Student: What stands out at this site on the transposase helix-turn-helix domain-containing protein from Acanthomorphata?

Tutor: A charged glutamate on a largely hydrophobic helix face. All structures and effects here are predictions; none comes from a binding measurement.

Student: The target sequence is MVLDSQSRRHKPSVWAFNRVSEWWNIVVPGFTNAQWVQNFRMSEETLDFLCNKLRPVMERQDTSFHECVTLKKRVAIALWKLATGSEYRSSGHLFGVSATTVCWCVQEFCAAAETVLVPE

The starting minibinder, our first template, is DKVMDEVSKKFAKLFENPDDDEEKLKKAIKKIFEKYGQPEAYKKLEKALEKNEEKNLIAIIILAFSFLVKALKKNQ

Computed backbone of the complex, before any changes:
């Protein structure tokens, strides 16, 4: 944290990561429908519907694979990665998680999506 | 993972046009699978999509990404 120098209005974009780590908790809840579609390629309503379909599969996996990230956030991370093509490190910084956590979220989401979206 | 980042970027392009024709989308997906040497995974995806005829285009992109990611991670 070298960066008290940027506490005013003219922040260097890189070190603003602490503010960006509140992206999910503060900025995203204020999104309009257009912003949801621009960032996640679907409305919040559609994302919530998807989360509910995934919950039986992903919630049972929580204690084995993830401990600090809610189901909705894990799904959002995976969708962000898929929808934007952002690198693991950049995605992790944006959501306030490690790049390794982003990787696990993507893998978890893909496995759950196969289970839920492909009937037997 | 650098391969995974490349794959993500290719799929993000597909995601930009969620209302694309299903055949156009499937053709683009097949090319991506071939680029990463996964024609067998594409055949599995194709079978899964036929069972899910009523899925929208967003669901197709999600499943395709999932199948390719899984195949690349388990590449033996």
């Amino acid at each position: 944290m070298v960066l008290d120098s940027q506490s005013r209005r003219h922040k260097p974009s890189v070190w603003a990561f602490n503010r960006v780590s509140e992206w999910w908790n503060i900025v995203v809840p204020g999104f309009t429908n257009a912003q949801w579609v621009q960032n996640f390629r679907m409305s919040e309503e559609t994302l919530d519907f998807l989360c509910n379909k995934l919950r039986p599969v992903m919630e049972r996996q929580d204690t084995s694979f993830h401990e600090c990230v809610t189901l909705k956030k894990r799904v959002a991370i995976a969708l962000w990665k898929l929808a934007t093509g952002s690198e693991y490190r950049s995605s992790g910084h944006l959501f306030g998680v490690s790049a390794t956590t982003v990787c696990w979220c993507v893998q978890e989401f893909c496995a759950a999506a196969e289970t839920v979206l492909v009937p037997e | 993972d650098k391969v995974m980042d490349e794959v993500s970027k290719k799929f993000a392009k597909l995601f930009e046009n969620p209302d694309d024709d299903e055949e156009k989308l499937k053709k683009a997906i097949k090319k991506i699978f071939e680029k990463y040497g996964q024609p067998e995974a594409y055949k599995k995806l194709e079978k899964a999509l036929e069972k899910n005829e009523e899925k929208n285009l967003i669901a197709i992109i999600i499943l395709a990404f999932s199948f390719l990611v899984k195949a690349l991670k388990k590449n033996q």

Binder Ala12, on helix 1, rests against target Thr84. Would Ala12Arg be a stronger or weaker candidate?

Tutor: Weaker, it seems, with no reliable predicted pose. Arginine may be too long for this close approach.

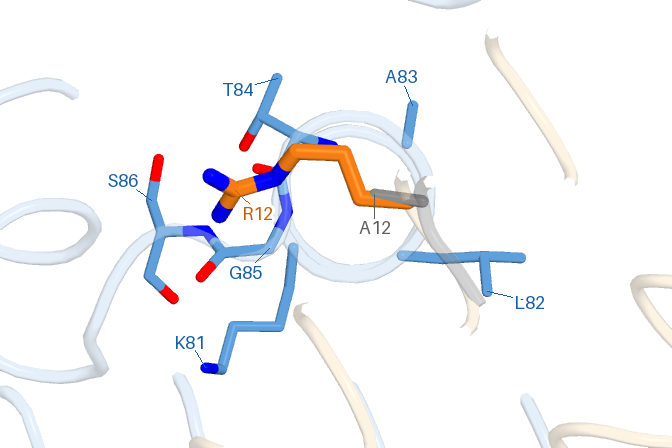
Ala12Arg overlaid on the earlier pose near target Thr84 and Gly85, with the old side chain gray, the new orange and the target blue. These views use one predicted model apiece and draw its polar contacts as dashes; the text counts only contacts that most of the models share.

Student: Binder Leu63, on helix 4, meets target Glu114, Leu117 and Val118. Would ordering Leu63Phe give me a better binder?

Tutor: No, a worse one is predicted, and its placement is uncertain. A rigid ring may not fit where leucine does.

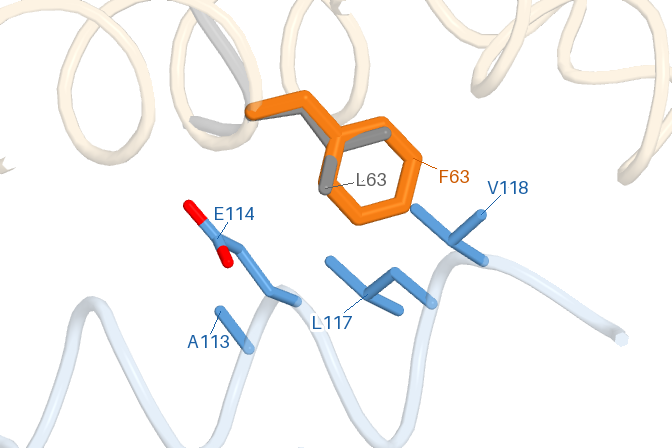
Leu63Phe overlaid on the earlier pose near target Glu114, Leu117 and Val118.

Student: On helix 4, Ala59 has no steady contact and Lys70 forms a salt bridge with target Glu114. Is Ala59Met+Lys70Arg deleterious?

Tutor: No, it is predicted to be advantageous and becomes the template. Met59 reaches target Leu50 and Leu117, while Arg70 keeps the bridge. Added hydrophobic burial could explain the gain, but neither edit is tested alone.

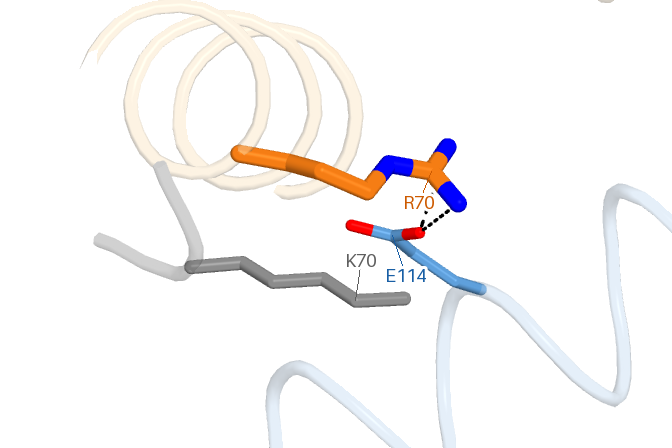
Lys70Arg beside target Glu114.

Student: Ser8, on helix 1, only grazes target Lys81 and Leu82. What happens with Ser8Met?

Tutor: Predicted binding weakens. Met8 packs against target Lys81 and Val106, but binder Met59 loses Leu117. The added bulk may shift the binder.

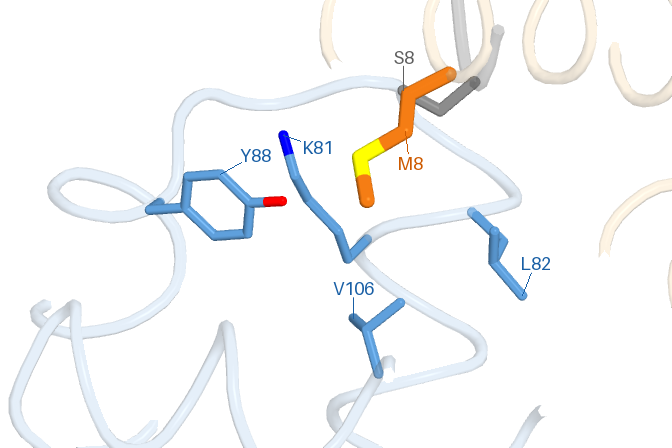
Ser8Met among target Lys81, Leu82, Tyr88 and Val106.

Student: Phe67, on helix 4, now lies against target Val118. Would Phe67Leu be expected to raise or lower predicted binding?

Tutor: Most likely raise it greatly, so this becomes the template. Leu67 touches both Glu114 and Val118. Binder Met4 gains target Tyr88, Lys44 bridges to Glu114 and Lys51 reaches Pro119, though Asn52 loses a hydrogen bond to the Leu117 backbone. The smaller side chain probably lets the whole binder seat better.

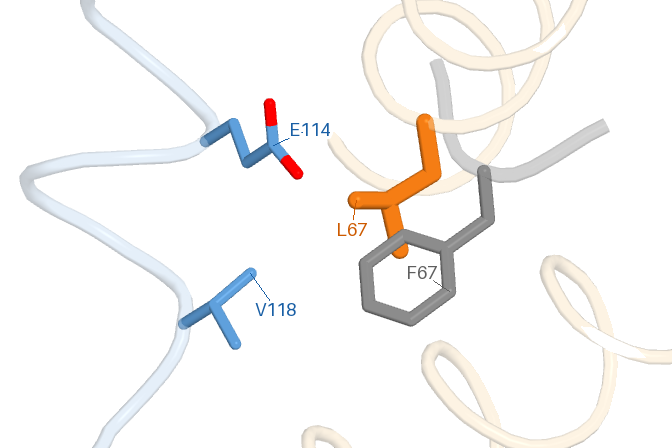
Phe67Leu beside target Glu114 and Val118.

Student: Terminal Asp1 brushes target Tyr88. On helix 4, Ile61 brushes Leu82 and Ile62 sits against Leu79 and Phe109. Is Asp1Ser+Ile61Arg+Ile62Lys a stronger or weaker candidate?

Tutor: Much weaker, it seems, with no dependable predicted pose. Burying positive charges against a hydrophobic patch is the likely cost, though the edits aren't separated.

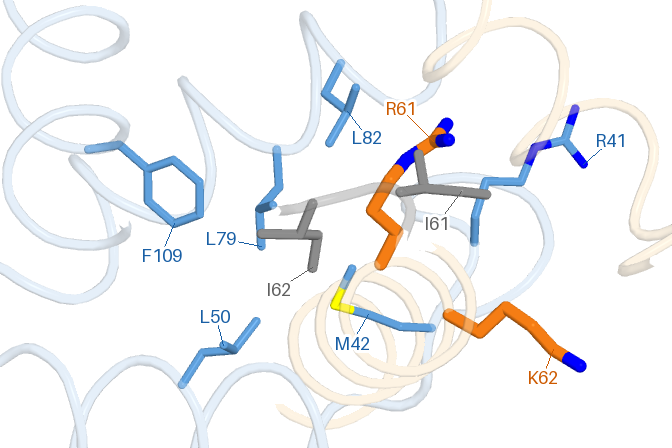
Ile61Arg and Ile62Lys overlaid on the earlier pose near target Leu79, Leu82 and Phe109.

Student: Lys47, on helix 3, has no steady partner. Arg70 covers target Cys110 and Ala111 and pairs with Glu114. Would Lys47Arg+Arg70Tyr give me a better binder?

Tutor: No, a far worse one is predicted. Arg47 finds no partner either. Tyr70 touches Ala111 and Glu114 but cannot form a salt bridge, which I suspect is the main loss.

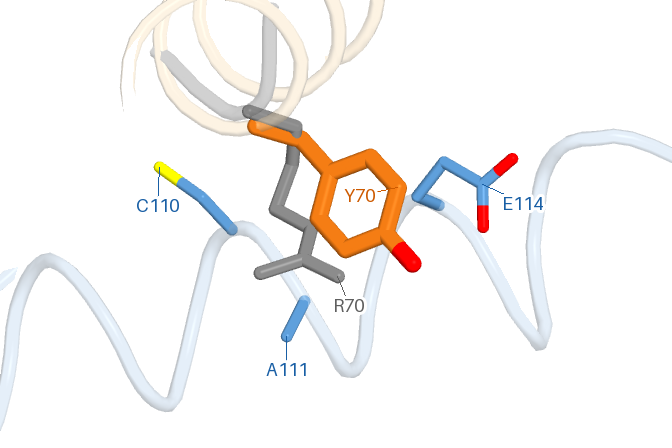
Arg70Tyr near target Cys110, Ala111 and Glu114.

Student: Met4, on helix 1, leans on target Tyr88. Is Met4Phe deleterious?

Tutor: Yes, in the prediction. Phe4 contacts target Gln107 instead, and a new hydrogen bond from binder Lys73 to Gln107 doesn't compensate. Flexible methionine may fit Tyr88 better.

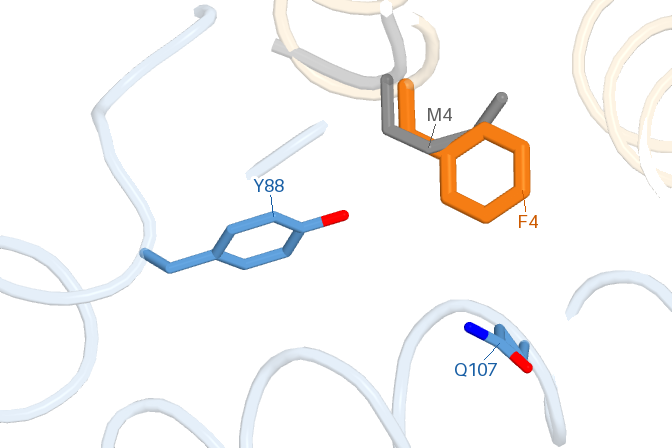
Met4Phe with target Tyr88 and Gln107.

Student: Ser66 and Val69, on helix 4, both touch target Cys110. What happens with Ser66Phe+Val69Ile?

Tutor: Predicted binding falls sharply, and no trustworthy pose emerges. Both side chains grow where the helices meet, so crowding is plausible, especially from phenylalanine.

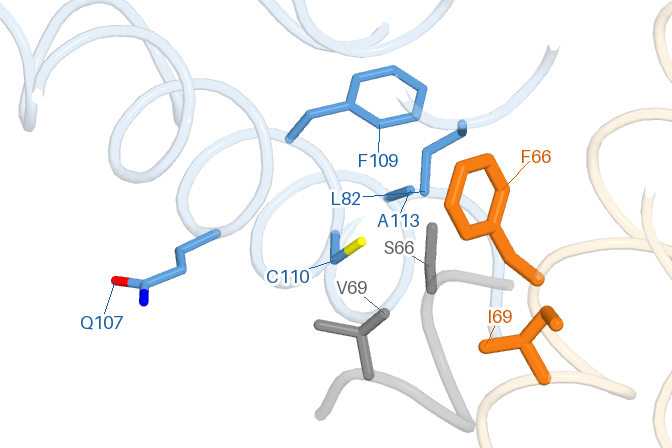
Ser66Phe and Val69Ile near target Phe109, Cys110 and Ala113.

Student: Met59 touches target Leu50 and Leu117, Ser66 touches Cys110, and Arg70 bridges to Glu114. Would Met59Phe+Ser66Ala+Arg70His be expected to raise or lower predicted binding?

Tutor: Most likely lower it substantially. Phe59 keeps only Leu117, Ala66 stays on Cys110, and His70 replaces the bridge with a hydrogen bond. Helix 1 also loses packing on target Tyr88. This again suggests that position 70 needs a positive charge, without isolating it.

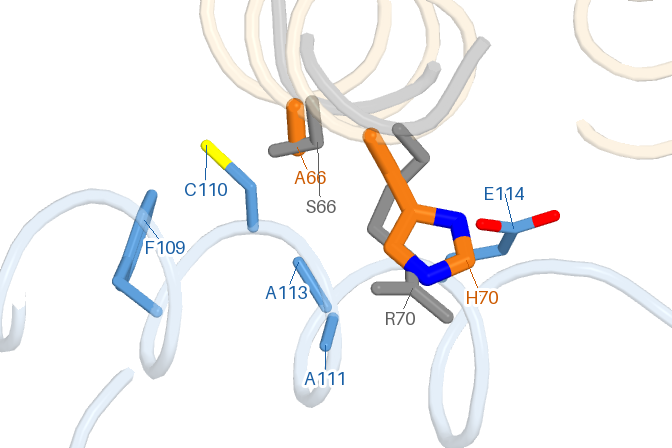
Ser66Ala and Arg70His near target Cys110, Ala111 and Glu114.

Student: Ile58, on helix 4, meets target Met42, and Val69 meets Cys110. Is Ile58Tyr+Val69Trp a stronger or weaker candidate?

Tutor: Weaker, the prediction suggests. Tyr58 moves to target Arg41 and Trp69 adds Val106, but helix 1 loses packing on Tyr88 and Lys81. The large rings may push that helix away.

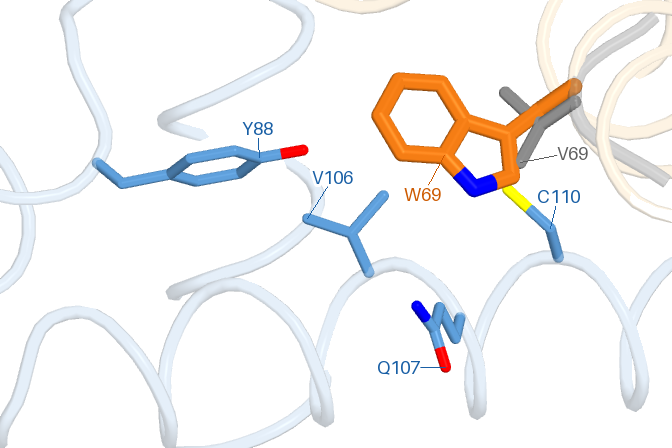
Val69Trp near target Tyr88, Val106 and Cys110.

Student: Ala48, on helix 3, touches target Val118, Leu67 touches Glu114 and Val118, and Val69 touches Cys110. Would Ala48Met+Leu67Gln+Val69Ala give me a better binder?

Tutor: No, it is predicted to be much worse, with no convincing pose. Crowding at 48, polarity at 67 and reduced packing at 69 could each contribute.

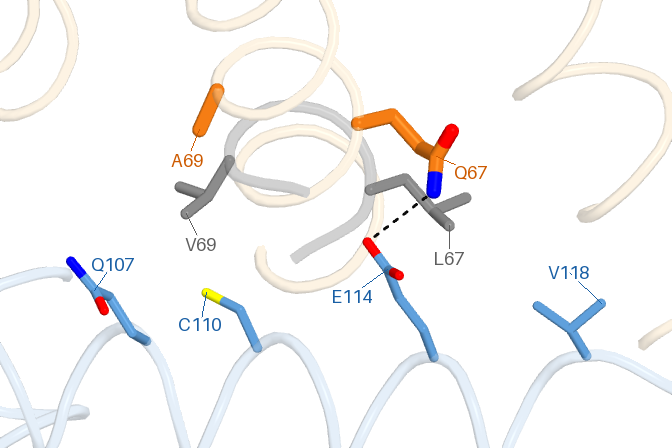
Leu67Gln and Val69Ala near target Cys110, Glu114 and Val118.

Student: Asp1 skims target Tyr88, Ala12 meets Thr84, and Phe15, on helix 1, covers Arg41, Leu82 and Ala83. Is Asp1Tyr+Ala12Glu+Phe15Val deleterious?

Tutor: Yes, severely so in the prediction. Tyr1 packs on target Tyr88 and Cys103, and Glu12 on Thr84 and Gly85, but Val15 keeps only Arg41. Binder Ser8 and Lys9 lose contacts too. A larger residue at 12 may again be the trouble, as may the shorter one at 15.

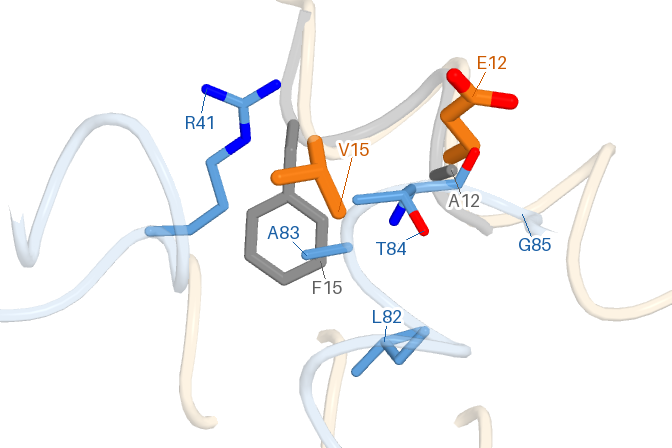
Ala12Glu and Phe15Val near target Arg41, Leu82, Ala83 and Thr84.

Student: Phe65, on helix 4, spans target Leu82, Val106 and Cys110. What happens with Phe65Glu?

Tutor: Predicted binding is roughly unchanged, and the template stays. Glu65 retains only Leu82. New polar contacts may offset that: binder Ser8 with target Lys81, Asn52 with the Leu117 backbone, and Lys74 with Glu114.

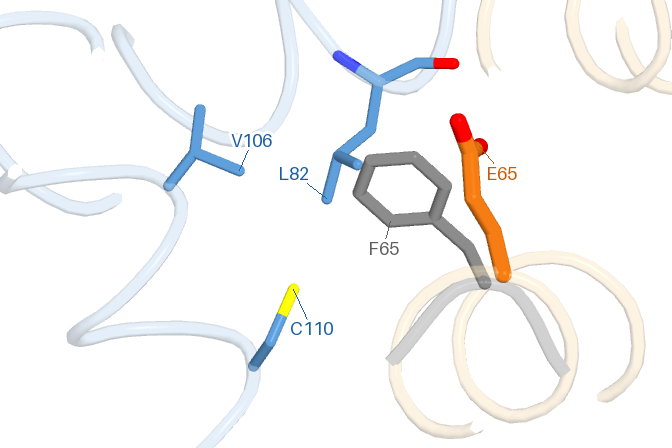
Phe65Glu near target Leu82, Val106 and Cys110.

Student: Ile62 meets target Leu79 and Phe109, while Lys73, also on helix 4, hardly reaches Gln107. Would Ile62Val+Lys73Glu be expected to raise or lower predicted binding?

Tutor: Neither; it would likely change little, so we keep the template. Val62 holds Phe109 and trades Leu79 for Leu82, while Glu73 rests on Gln107. Valine presumably preserves enough hydrophobic packing.

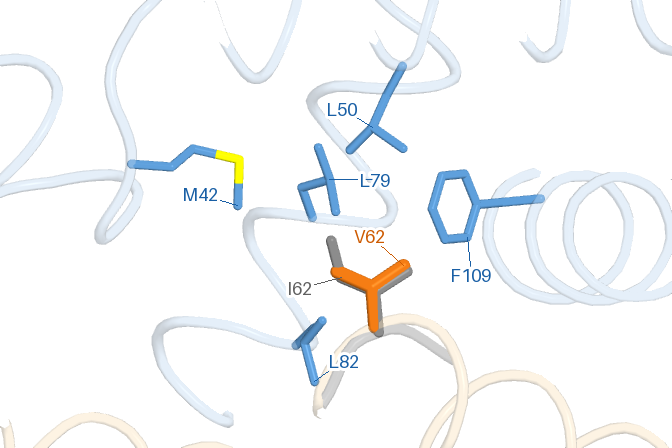
Ile62Val near target Leu79, Leu82 and Phe109.

Student: Phe15 covers target Arg41, Leu82 and Ala83. Asn52, in a loop, has no steady contact now, and Lys74, on helix 4, grazes Glu114. Is Phe15Gln+Asn52Gln+Lys74Arg a stronger or weaker candidate?

Tutor: Stronger, the prediction suggests, and it becomes the template. Gln15 keeps Arg41 and hydrogen-bonds to the Leu82 backbone, Gln52 brushes Leu117, and Arg74 bridges to Glu114. Binder Met4 adds target Cys103 and Val106, and Asp1's backbone bonds to Tyr88. The polar links may explain the gain, but no single edit can take credit.

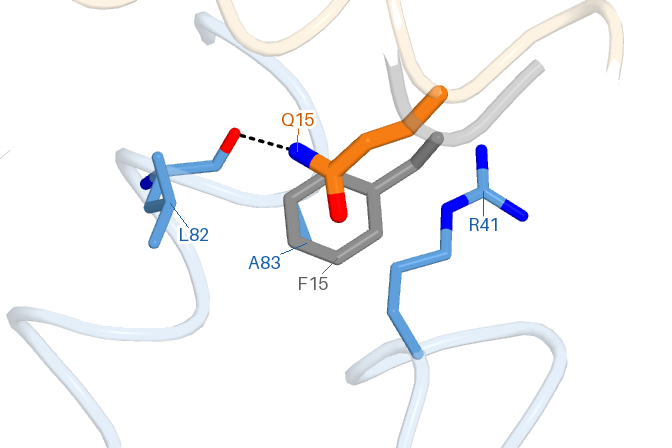
Phe15Gln beside target Arg41, Leu82 and Ala83.

Student: Here Phe65 still spans target Leu82, Val106 and Cys110, and Ser66 touches Cys110. Would Phe65Glu+Ser66Ala give me a better binder?

Tutor: No, a worse one is predicted. Glu65 keeps only Leu82 and Ala66 stays on Cys110, while binder Asp1 and Met4 lose target Tyr88. Since Phe65Glu alone looked neutral earlier, the cost may come from Ser66Ala, the combination or the changed template.

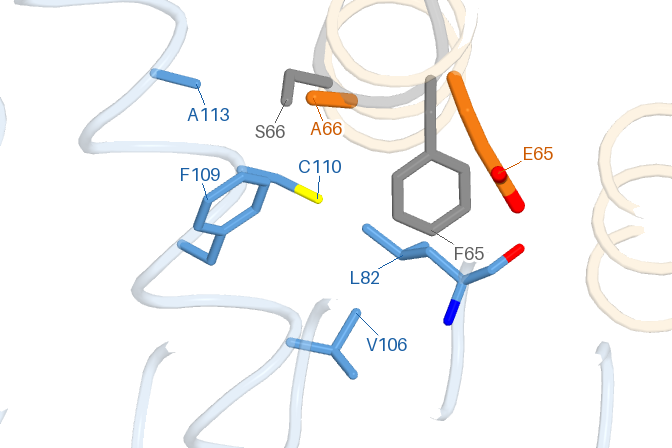
Phe65Glu and Ser66Ala near target Leu82, Val106 and Cys110.

Student: Asp19, in a loop, makes no steady target contact. Is Asp19Pro deleterious?

Tutor: No, it is predicted to be neutral, and the template stays. Pro19 also lies off the interface, which probably explains the tolerance.

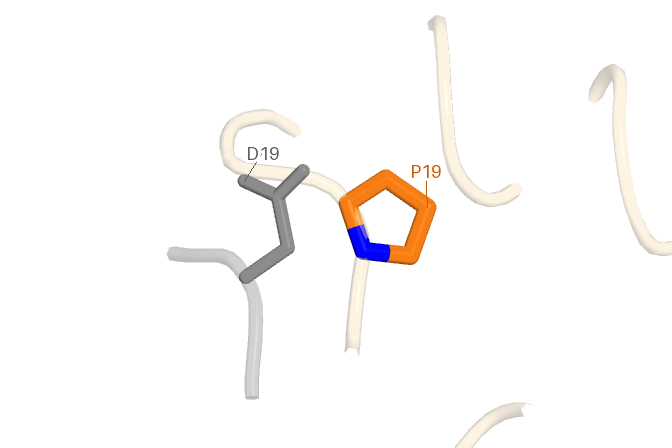
Asp19Pro, with no target residue close enough to draw.

Student: Which design is best overall?

Tutor: The one carrying Phe15Gln+Asn52Gln+Ala59Met+Phe67Leu+Lys70Arg+Lys74Arg, predicted to bind far better than the start, with a confidently modelled interface.

Its sequence is DKVMDEVSKKFAKLQENPDDDEEKLKKAIKKIFEKYGQPEAYKKLEKALEKQEEKNLIMIIILAFSLLVRALKRNQ

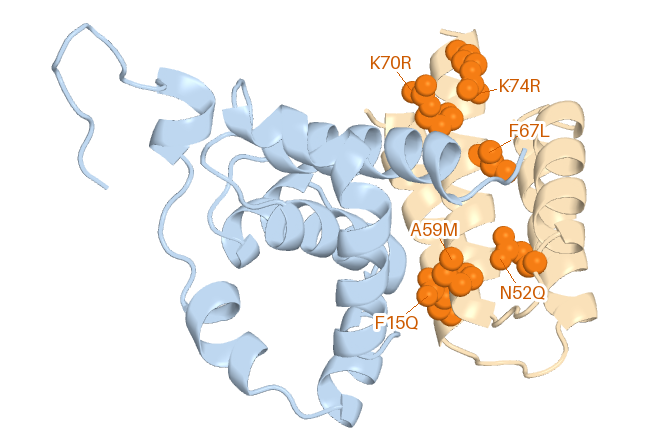
The final complex, with the target pale blue, the binder pale orange and the changed side chains as orange spheres.

Student: So what does this target want from a binder?

Tutor: The predictions favor aliphatic side chains along binder helix 4: methionine at 59 toward target Leu50, isoleucine or valine at 62 against Phe109, leucine at 63 against Leu117 and, most clearly, leucine at 67 against Val118. They also favor positive charges around target Glu114, supplied by binder Lys44, Arg70 and Arg74.

On helix 1, they favor methionine at 4 against target Tyr88 and small residues at 8 and 12, with glutamine at 15 able to bond to the Leu82 backbone. They argue against aromatic rings at binder 4, 63 and 67 and, less certainly because those edits come in groups, against bulk at 66, charges at 61 and 62, and losing the charge at 70.